Biochemist: The target is a BspA family leucine-rich repeat surface protein from Helicobacter, possibly just one domain of it.

Target sequence: MKVTKKHIPKSNEELKALLEDTSMHLGGIDISAITDLSQVFAGSTRENFEGLETWDVSHVINMYGIFANATCLNHDISNWDVSRVEDMSDMFAGCDNLTAYPRWYRAWG

Starting minibinder sequence: LEELKKESLEKVRPYFKKFKEETGGNLDPKTEKGREGLEKREQLMQKVYNKLLPELKKKLKADPEFVKEFIMEIIEKGFEEIDAQ

Co-folded model of the target and the binder:
Amino acid sequence: MKVTKKHIPKSNEELKALLEDTSMHLGGIDISAITDLSQVFAGSTRENFEGLETWDVSHVINMYGIFANATCLNHDISNWDVSRVEDMSDMFAGCDNLTAYPRWYRAWG
Amino acid sequence: LEELKKESLEKVRPYFKKFKEETGGNLDPKTEKGREGLEKREQLMQKVYNKLLPELKKKLKADPEFVKEFIMEIIEKGFEEIDAQ
């Protein structure tokens, strides 16, 4: 599958604004300029997370609450390199539809 | 607080029962089935924690460490119940 990166948000705020369009395919977003992904999907009503697995997060530091109360989330992101992430607190809090958690994830810290 | 723990445990008790049925209680790390059981145990703990966290943060209005410990006590109780069967 060919994925074309069309959007290069420069900040957490710009990314949140972009993600307000819940119908946009996530594979078109290049997050290389962002180290803070905190709460970018918090409370999201998005039902389709296709393309999220293509995000290169190897430089990301903060994932606090990134999917908090994203109740429709059920997508596999086990391939993410989270080795530089310092805060995963509340990452999947309230993700009631998530059926499997990445092997790198631990809810309690 | 004890009543809140009982209510919370009741909400997640079905997850613990399903876990017991799926694993048969086999958590022996020396066997493939036991290692699969341990992975399912980890997944169960994550699911229960994330299920309870939003509600309990709101109801307890306590620092994050207290809320974490409160939830972990509920999880511990859930395992104690199925181990007693």
């Amino acid at each position: 599958m060919k994925v074309t990166k069309k959007h290069i948000p420069k900040s957490n705020e710009e990314l949140k604004a972009l993600l307000e369009d819940t119908s946009m395919h996530l594979g078109g977003i290049d997050i290389s300029a962002i180290t803070d992904l905190s709460q970018v999907f918090a409370g999201s009503t998005r039902e389709n997370f296709e393309g999220l697995e293509t995000w290169d997060v190897s430089h990301v530091i903060n994932m606090y609450g990134i999917f908090a109360n994203a109740t429709c989330l059920n997508h596999d992101i086990s391939n993410w390199d989270v080795s530089r992430v310092e805060d995963m607190s509340d990452m999947f809090a309230g993700c009631d539809n998530l059926t499997a958690y990445p092997r790198w994830y631990r809810a309690w810290g | 607080l004890e009543e809140l723990k009982k209510e919370s445990l009741e909400k997640v008790r079905p997850y613990f029962k399903k876990f017991k049925e799926e694993t048969g209680g086999n958590l022996d790390p020396k066997t493939e089935k036991g290692r699969e059981g341990l992975e399912k145990r980890e997944q169960l703990m994550q699911k229960v924690y994330n299920k309870l966290l939003p509600e309990l943060k709101k109801k307890l209005k306590a620092d994050p460490e207290f809320v974490k410990e409160f939830i972990m006590e509920i999880i511990e109780k859930g395992f104690e119940e199925i181990d007693a069967q």

Structural biologist: Every structure and binding outcome here comes from computation rather than experiment.

Biochemist: I'm tempted to drop the binder variant Q43I/Y49N from the panel. Would that mean missing a better binder?

Structural biologist: No, predicted binding falls far below the starting design, which remains our reference. On the binder's second helix, Q43 lies against target A100 and Y101 and hydrogen-bonds to the Y101 backbone, while Y49 covers target A107 and W108. Isoleucine cannot make that bond, and asparagine offers little surface. The variant cannot be placed reliably, and either loss could be responsible.

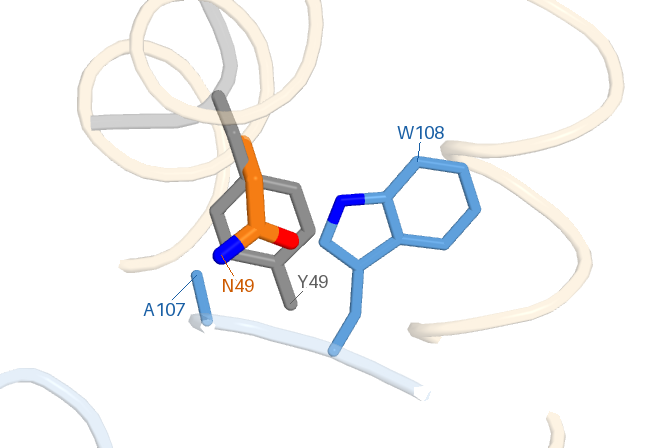
Y49N beside target A107 and W108, with the old side chain gray, the new one orange and target residues blue. In every panel, a dashed line is a polar contact in that particular model; the text goes by what most predictions agree on, which may be fewer bonds.

Biochemist: Consider Q46Y/I82V. Does it raise, lower or preserve binding?

Structural biologist: It raises predicted binding and becomes the reference. Binder Q46, on helix 2, touches target Y101, Y105 and W108 and hydrogen-bonds to the backbone of Y105 and A107. Tyrosine gives up those bonds but nestles against all these residues, while binder E42 loses W108 and Y49 loses A107. A ring plausibly suits this aromatic patch. Position 82, on helix 3, makes no lasting contact either way, so Q46Y is the likelier cause, though it isn't tested alone.

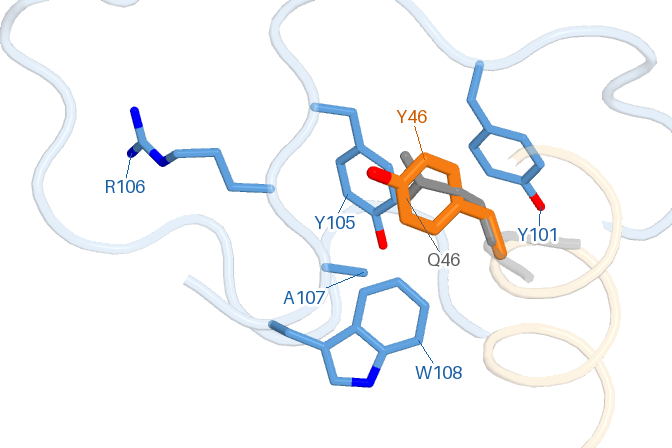
Q46Y among target Y101, Y105, A107 and W108.

Biochemist: Compare Y46E/K47L with the reference: which binds more tightly?

Structural biologist: The reference, by a wide predicted margin; the variant has no dependable placement. Glutamate puts a charge where the ring meets the target's aromatics, and leucine cannot replace binder K47's hydrogen bond to the target D96 backbone. Both may contribute.

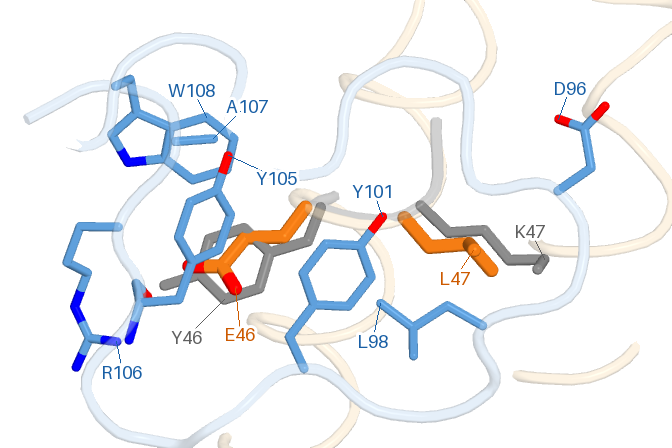
Y46E/K47L with target D96, Y101, Y105 and W108.

Biochemist: Would skipping M45L/N50W cost us a better binder?

Structural biologist: No, computed binding drops sharply, and the pose becomes uncertain. On helix 2, M45 rests on target W108. Binder N50 fits against target F92 and A93 and hydrogen-bonds to Y105 and the A93 backbone, while its own backbone bonds to G94. Tryptophan is probably too bulky for that polar arrangement, though M45L may share the blame.

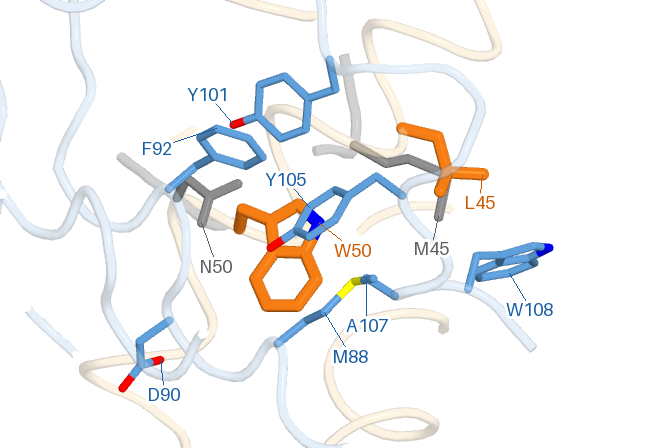
N50W and M45L near target F92, Y101, Y105 and W108.

Biochemist: What does P54F/I75M do to binding?

Structural biologist: It lowers it, in the prediction. Binder P54, on helix 2, sits against target A93 and G94, whereas phenylalanine reaches to target N69 instead. Position 75, on helix 3, only grazes target W108 with either side chain. Binder K47 gains a bond to the target L98 backbone and K51 leans on target D96, but I suspect the lost compact fit matters more.

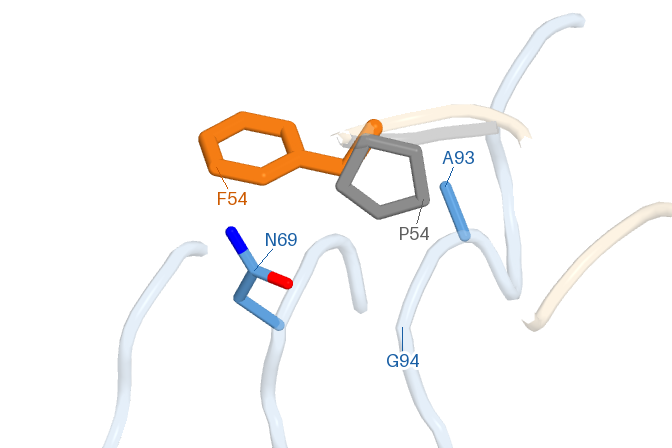
P54F beside target N69, A93 and G94.

Biochemist: Which binds more tightly, K68E/M72A or the reference?

Structural biologist: The reference is predicted to. Both positions are on helix 3. Residue 68 just brushes target W108 before and after, but M72 lies against that ring and alanine falls short. Binder I75 moves onto W108, Y49 regains target A107, and K47 switches its backbone partner from target D96 to L98. Losing methionine's cover is a plausible cause, though the charge reversal could also count.

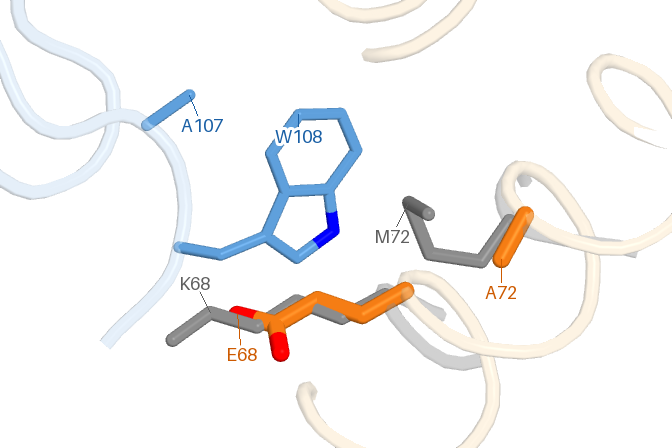
K68E/M72A near target A107 and W108.

Biochemist: I'm inclined to leave out Y46P/E65D. Would I miss an improvement?

Structural biologist: No, modelled binding is much weaker. Proline keeps target Y101 and Y105 but loses A107 and W108, and it may distort helix 2. Binder K47 also loses its bond to target D96, although Q43 picks up target A100. Position 65, on helix 3, has no stable contact in either form, which points toward the proline.

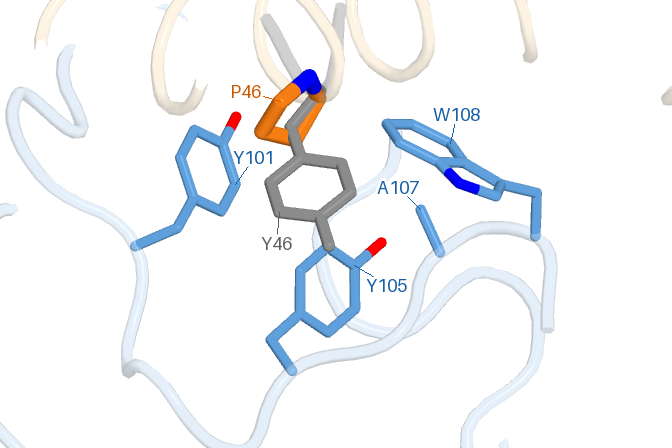
Y46P among target Y101, Y105, A107 and W108.

Biochemist: Take Y46F/K57E. Does binding rise, fall or hold?

Structural biologist: It falls steeply in the prediction. Phenylalanine keeps the tyrosine's partners. But binder K57, on helix 2, hydrogen-bonds to target Y64 and forms a salt bridge with target D90, and glutamate replaces these with a negative charge beside D90. Repulsion looks the likelier culprit. Binder K47 and P54 also lose target D96 and G94 respectively, while Y49 regains A107.

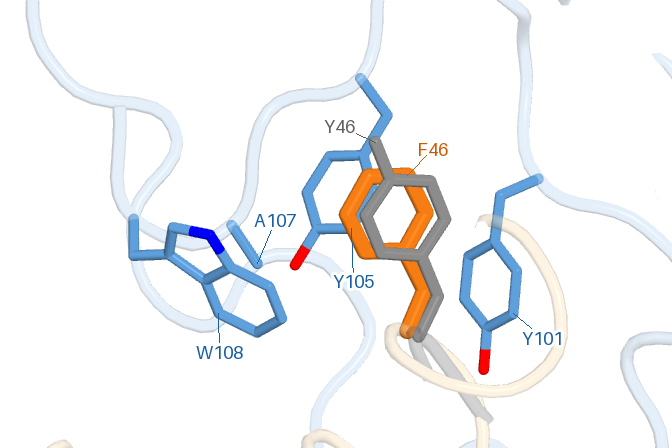
Y46F among target Y101, Y105, A107 and W108.

Biochemist: Set Q43N/N50D against the reference. Which binds better?

Structural biologist: The reference, by far, in the models; the variant finds no convincing position. Asparagine shortens binder Q43's reach toward the target Y101 backbone. Aspartate keeps N50's shape, but its side chain cannot donate a hydrogen bond to the target A93 backbone, and it brings charge into a snug site.

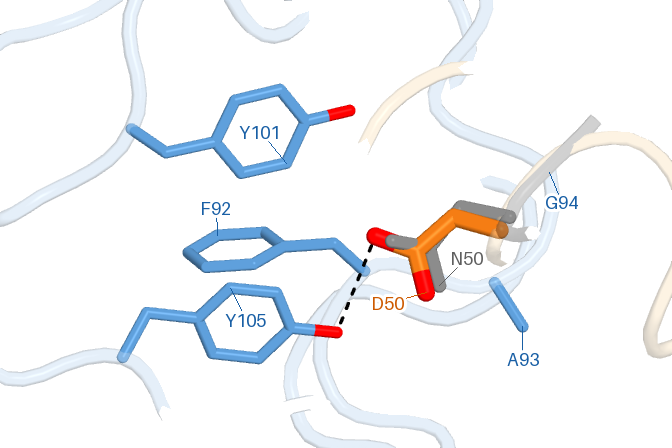
N50D near target F92, A93, G94 and Y105.

Biochemist: If I drop Q43N/Y46F, do I lose a better binder?

Structural biologist: No, predicted binding declines. N43 loses the backbone bond and merely skims target T99, A100 and Y101. F46 keeps the ring contacts, and binder K47 gains a bond to the target L98 backbone. Each change fares less badly here than with its earlier partner, suggesting that N50D and K57E drive much of those larger losses.

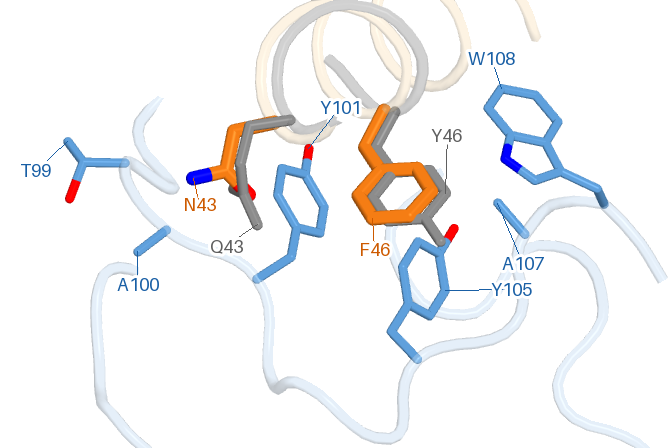
Y46F and Q43N with target T99, A100, Y101, Y105 and W108.

Biochemist: Consider Q43H/N50D. Is binding raised, lowered or preserved?

Structural biologist: Greatly lowered, by prediction, again without a trustworthy pose. Histidine may not reproduce glutamine's bond to target Y101. Still, N50D gives the same result with different partners, strengthening the inference that the target's A93 and Y105 favor a neutral amide here.

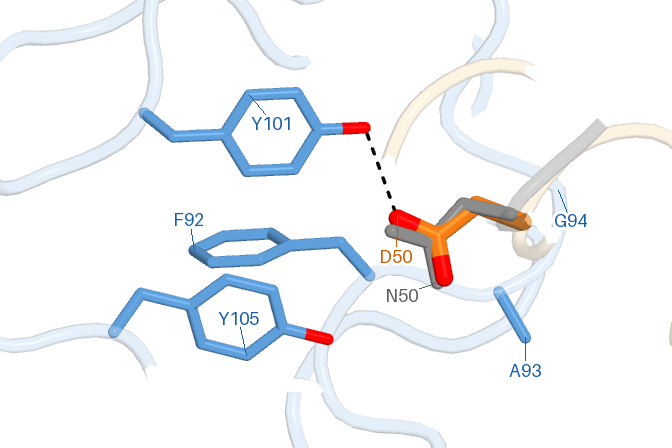
N50D beside target F92, A93, G94 and Y105.

Biochemist: Between K47P/K51M and the reference, which is tighter?

Structural biologist: The reference is expected to be much tighter. Both lysines, on helix 2, hold target D96: K47 by its backbone, K51 through a salt bridge. Neither replacement can do the same, and proline may also bend the helix. With the variant's placement unresolved, I can't separate these effects.

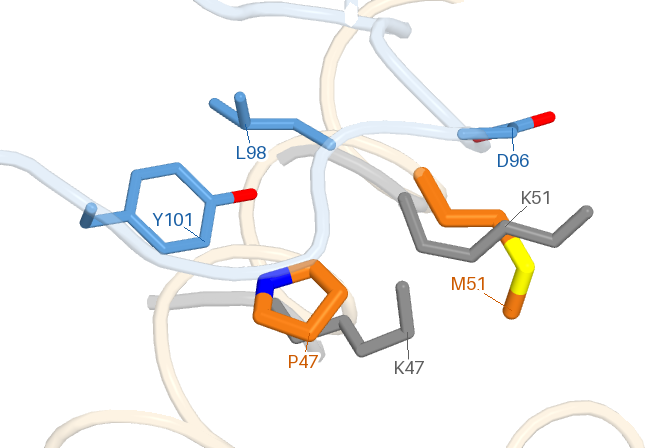
K47P/K51M laid onto the earlier design's pose, near target D96, L98 and Y101.

Biochemist: Suppose I cut K47E/K57H. Am I missing a better binder?

Structural biologist: No, predicted binding is far poorer, and no clear pose emerges. Glutamate would bring negative charge toward target D96 in place of a hydrogen-bond donor. Histidine, shorter than lysine and mostly neutral, probably can't maintain the links to target Y64 and D90.

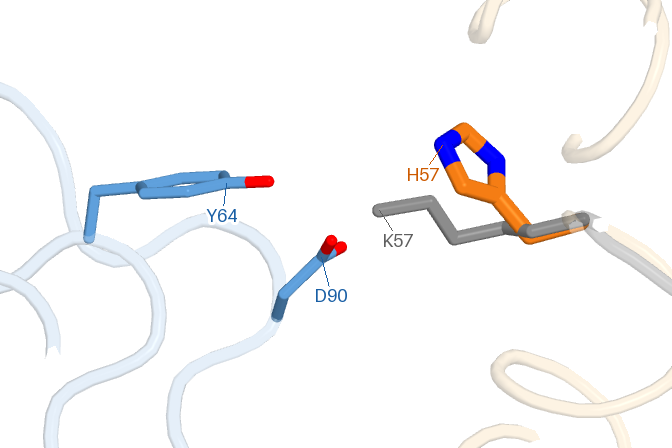
K57H laid onto the earlier design's pose, beside target Y64 and D90.

Biochemist: How does K47S/K57E affect binding?

Structural biologist: It lowers computed binding substantially. Serine loses the target D96 backbone and only brushes target Y101, though binder N50 gains a hydrogen bond to Y101. E57 again sits near the like charge of target D90. Both K57E variants suffer large losses, consistent with that aspartate favoring a positive partner.

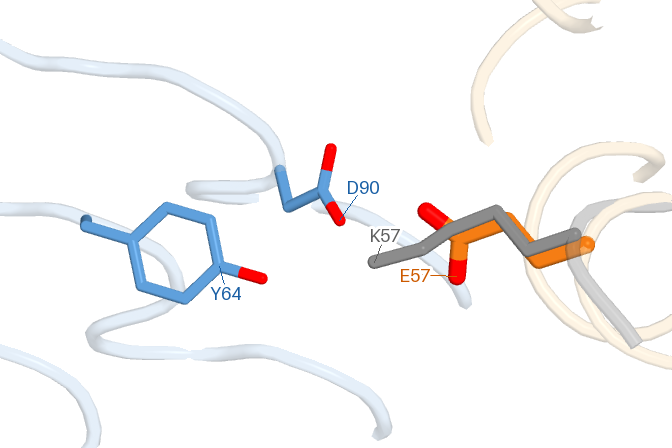
K57E beside target Y64 and D90.

Biochemist: Compare K47I/L53R with the reference. Which holds the target better?

Structural biologist: The reference does, in the prediction. Binder L53, on helix 2, lies against target D90 and A93; arginine keeps A93 and forms a salt bridge with D90. Binder N50 also gains a bond to target Y101. However, I47 rests against Y101 instead of bonding to target D96, and binder K51 loses its salt bridge there. Releasing D96 may outweigh the gains.

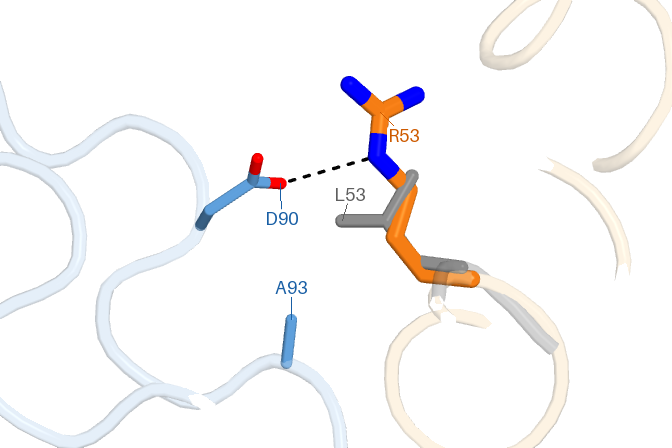
L53R beside target D90 and A93.

Biochemist: I'm tempted to drop K51H/M72L. Would that mean missing a better binder?

Structural biologist: Yes, keep it; it is predicted to bind better and becomes the reference, carrying Q46Y/I82V along. Histidine trades lysine's salt bridge with target D96 for a hydrogen bond and close packing against that residue. Leucine keeps methionine's contact with target W108. Both are less flexible than their predecessors, which might help, but neither can take the credit alone.

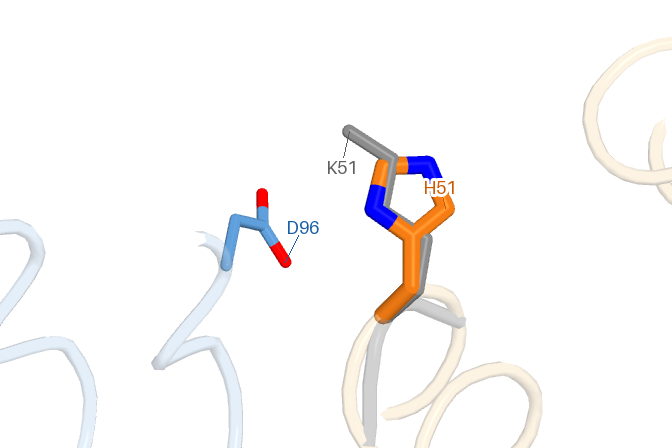
K51H beside target D96.

Biochemist: Consider N50F/L72F. Does it raise, lower or preserve binding?

Structural biologist: It lowers predicted binding a great deal. F72 still meets target W108. F50 spreads across target D90, F92, A93, Y101 and Y105 and retains the backbone bond to G94, but the side-chain bonds to A93 and Y105 disappear. As with the other replacements at 50, losing the amide seems costly, although extra bulk at 72 could contribute.

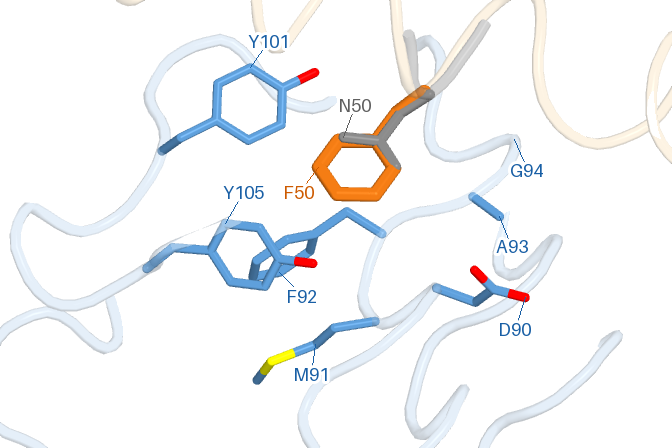
N50F among target D90, F92, A93, G94, Y101 and Y105.

Biochemist: Which binds more tightly, Y46L/H51K or the reference?

Structural biologist: The reference, according to the models. Leucine keeps target Y101, Y105 and W108 but loses A107, and K51 restores the salt bridge to target D96 in place of histidine's closer fit. Binder E39 gains a salt bridge to target R103, N50 touches Y101, and K68 bonds to the W108 backbone, yet these don't compensate. Either the lost ring at 46 or the reversal at 51 could explain it.

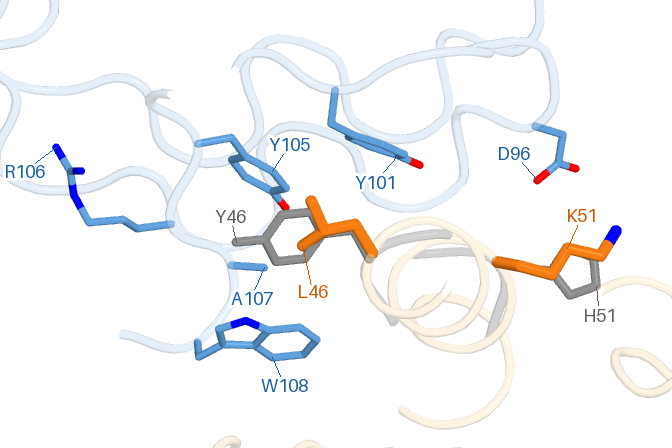
Y46L/H51K with target D96, Y101, Y105, A107 and W108.

Biochemist: Which design comes out best overall?

Structural biologist: The one carrying Q46Y/K51H/M72L/I82V. It is predicted to bind far better than the start, with a confidently modelled interface.

Final sequence: LEELKKESLEKVRPYFKKFKEETGGNLDPKTEKGREGLEKREQLMYKVYNHLLPELKKKLKADPEFVKEFILEIIEKGFEEVDAQ

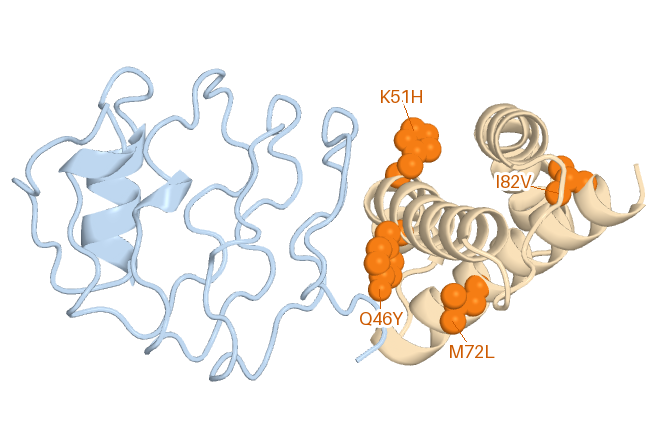
The final complex, with the target pale blue, the binder pale orange and side chains that differ from the start as orange spheres.

Biochemist: So what does this target want from a binder?

Structural biologist: The predictions favor one helix laid across its loops. They favor an aromatic ring at binder 46, tyrosine in the best design, against target Y101, Y105, A107 and W108, with binder M45, Y49 and L72 also covering W108. Compact L53 and P54 suit the surface around target A93.

For polar contacts, they favor glutamine at 43 reaching the target Y101 backbone, and asparagine at 50 bonding to target A93 and Y105. Lysine at 47 and histidine at 51 engage target D96, while lysine at 57 holds target Y64 and D90.

They argue against negative charge at 46, 47, 50 or 57, large rings at 50 or 54, proline at 46 or 47, and shorter side chains that lose their reach at 43 or 72. Because changes come in pairs, these preferences are inferences, firmest where different variants agree, as at 50 and 57.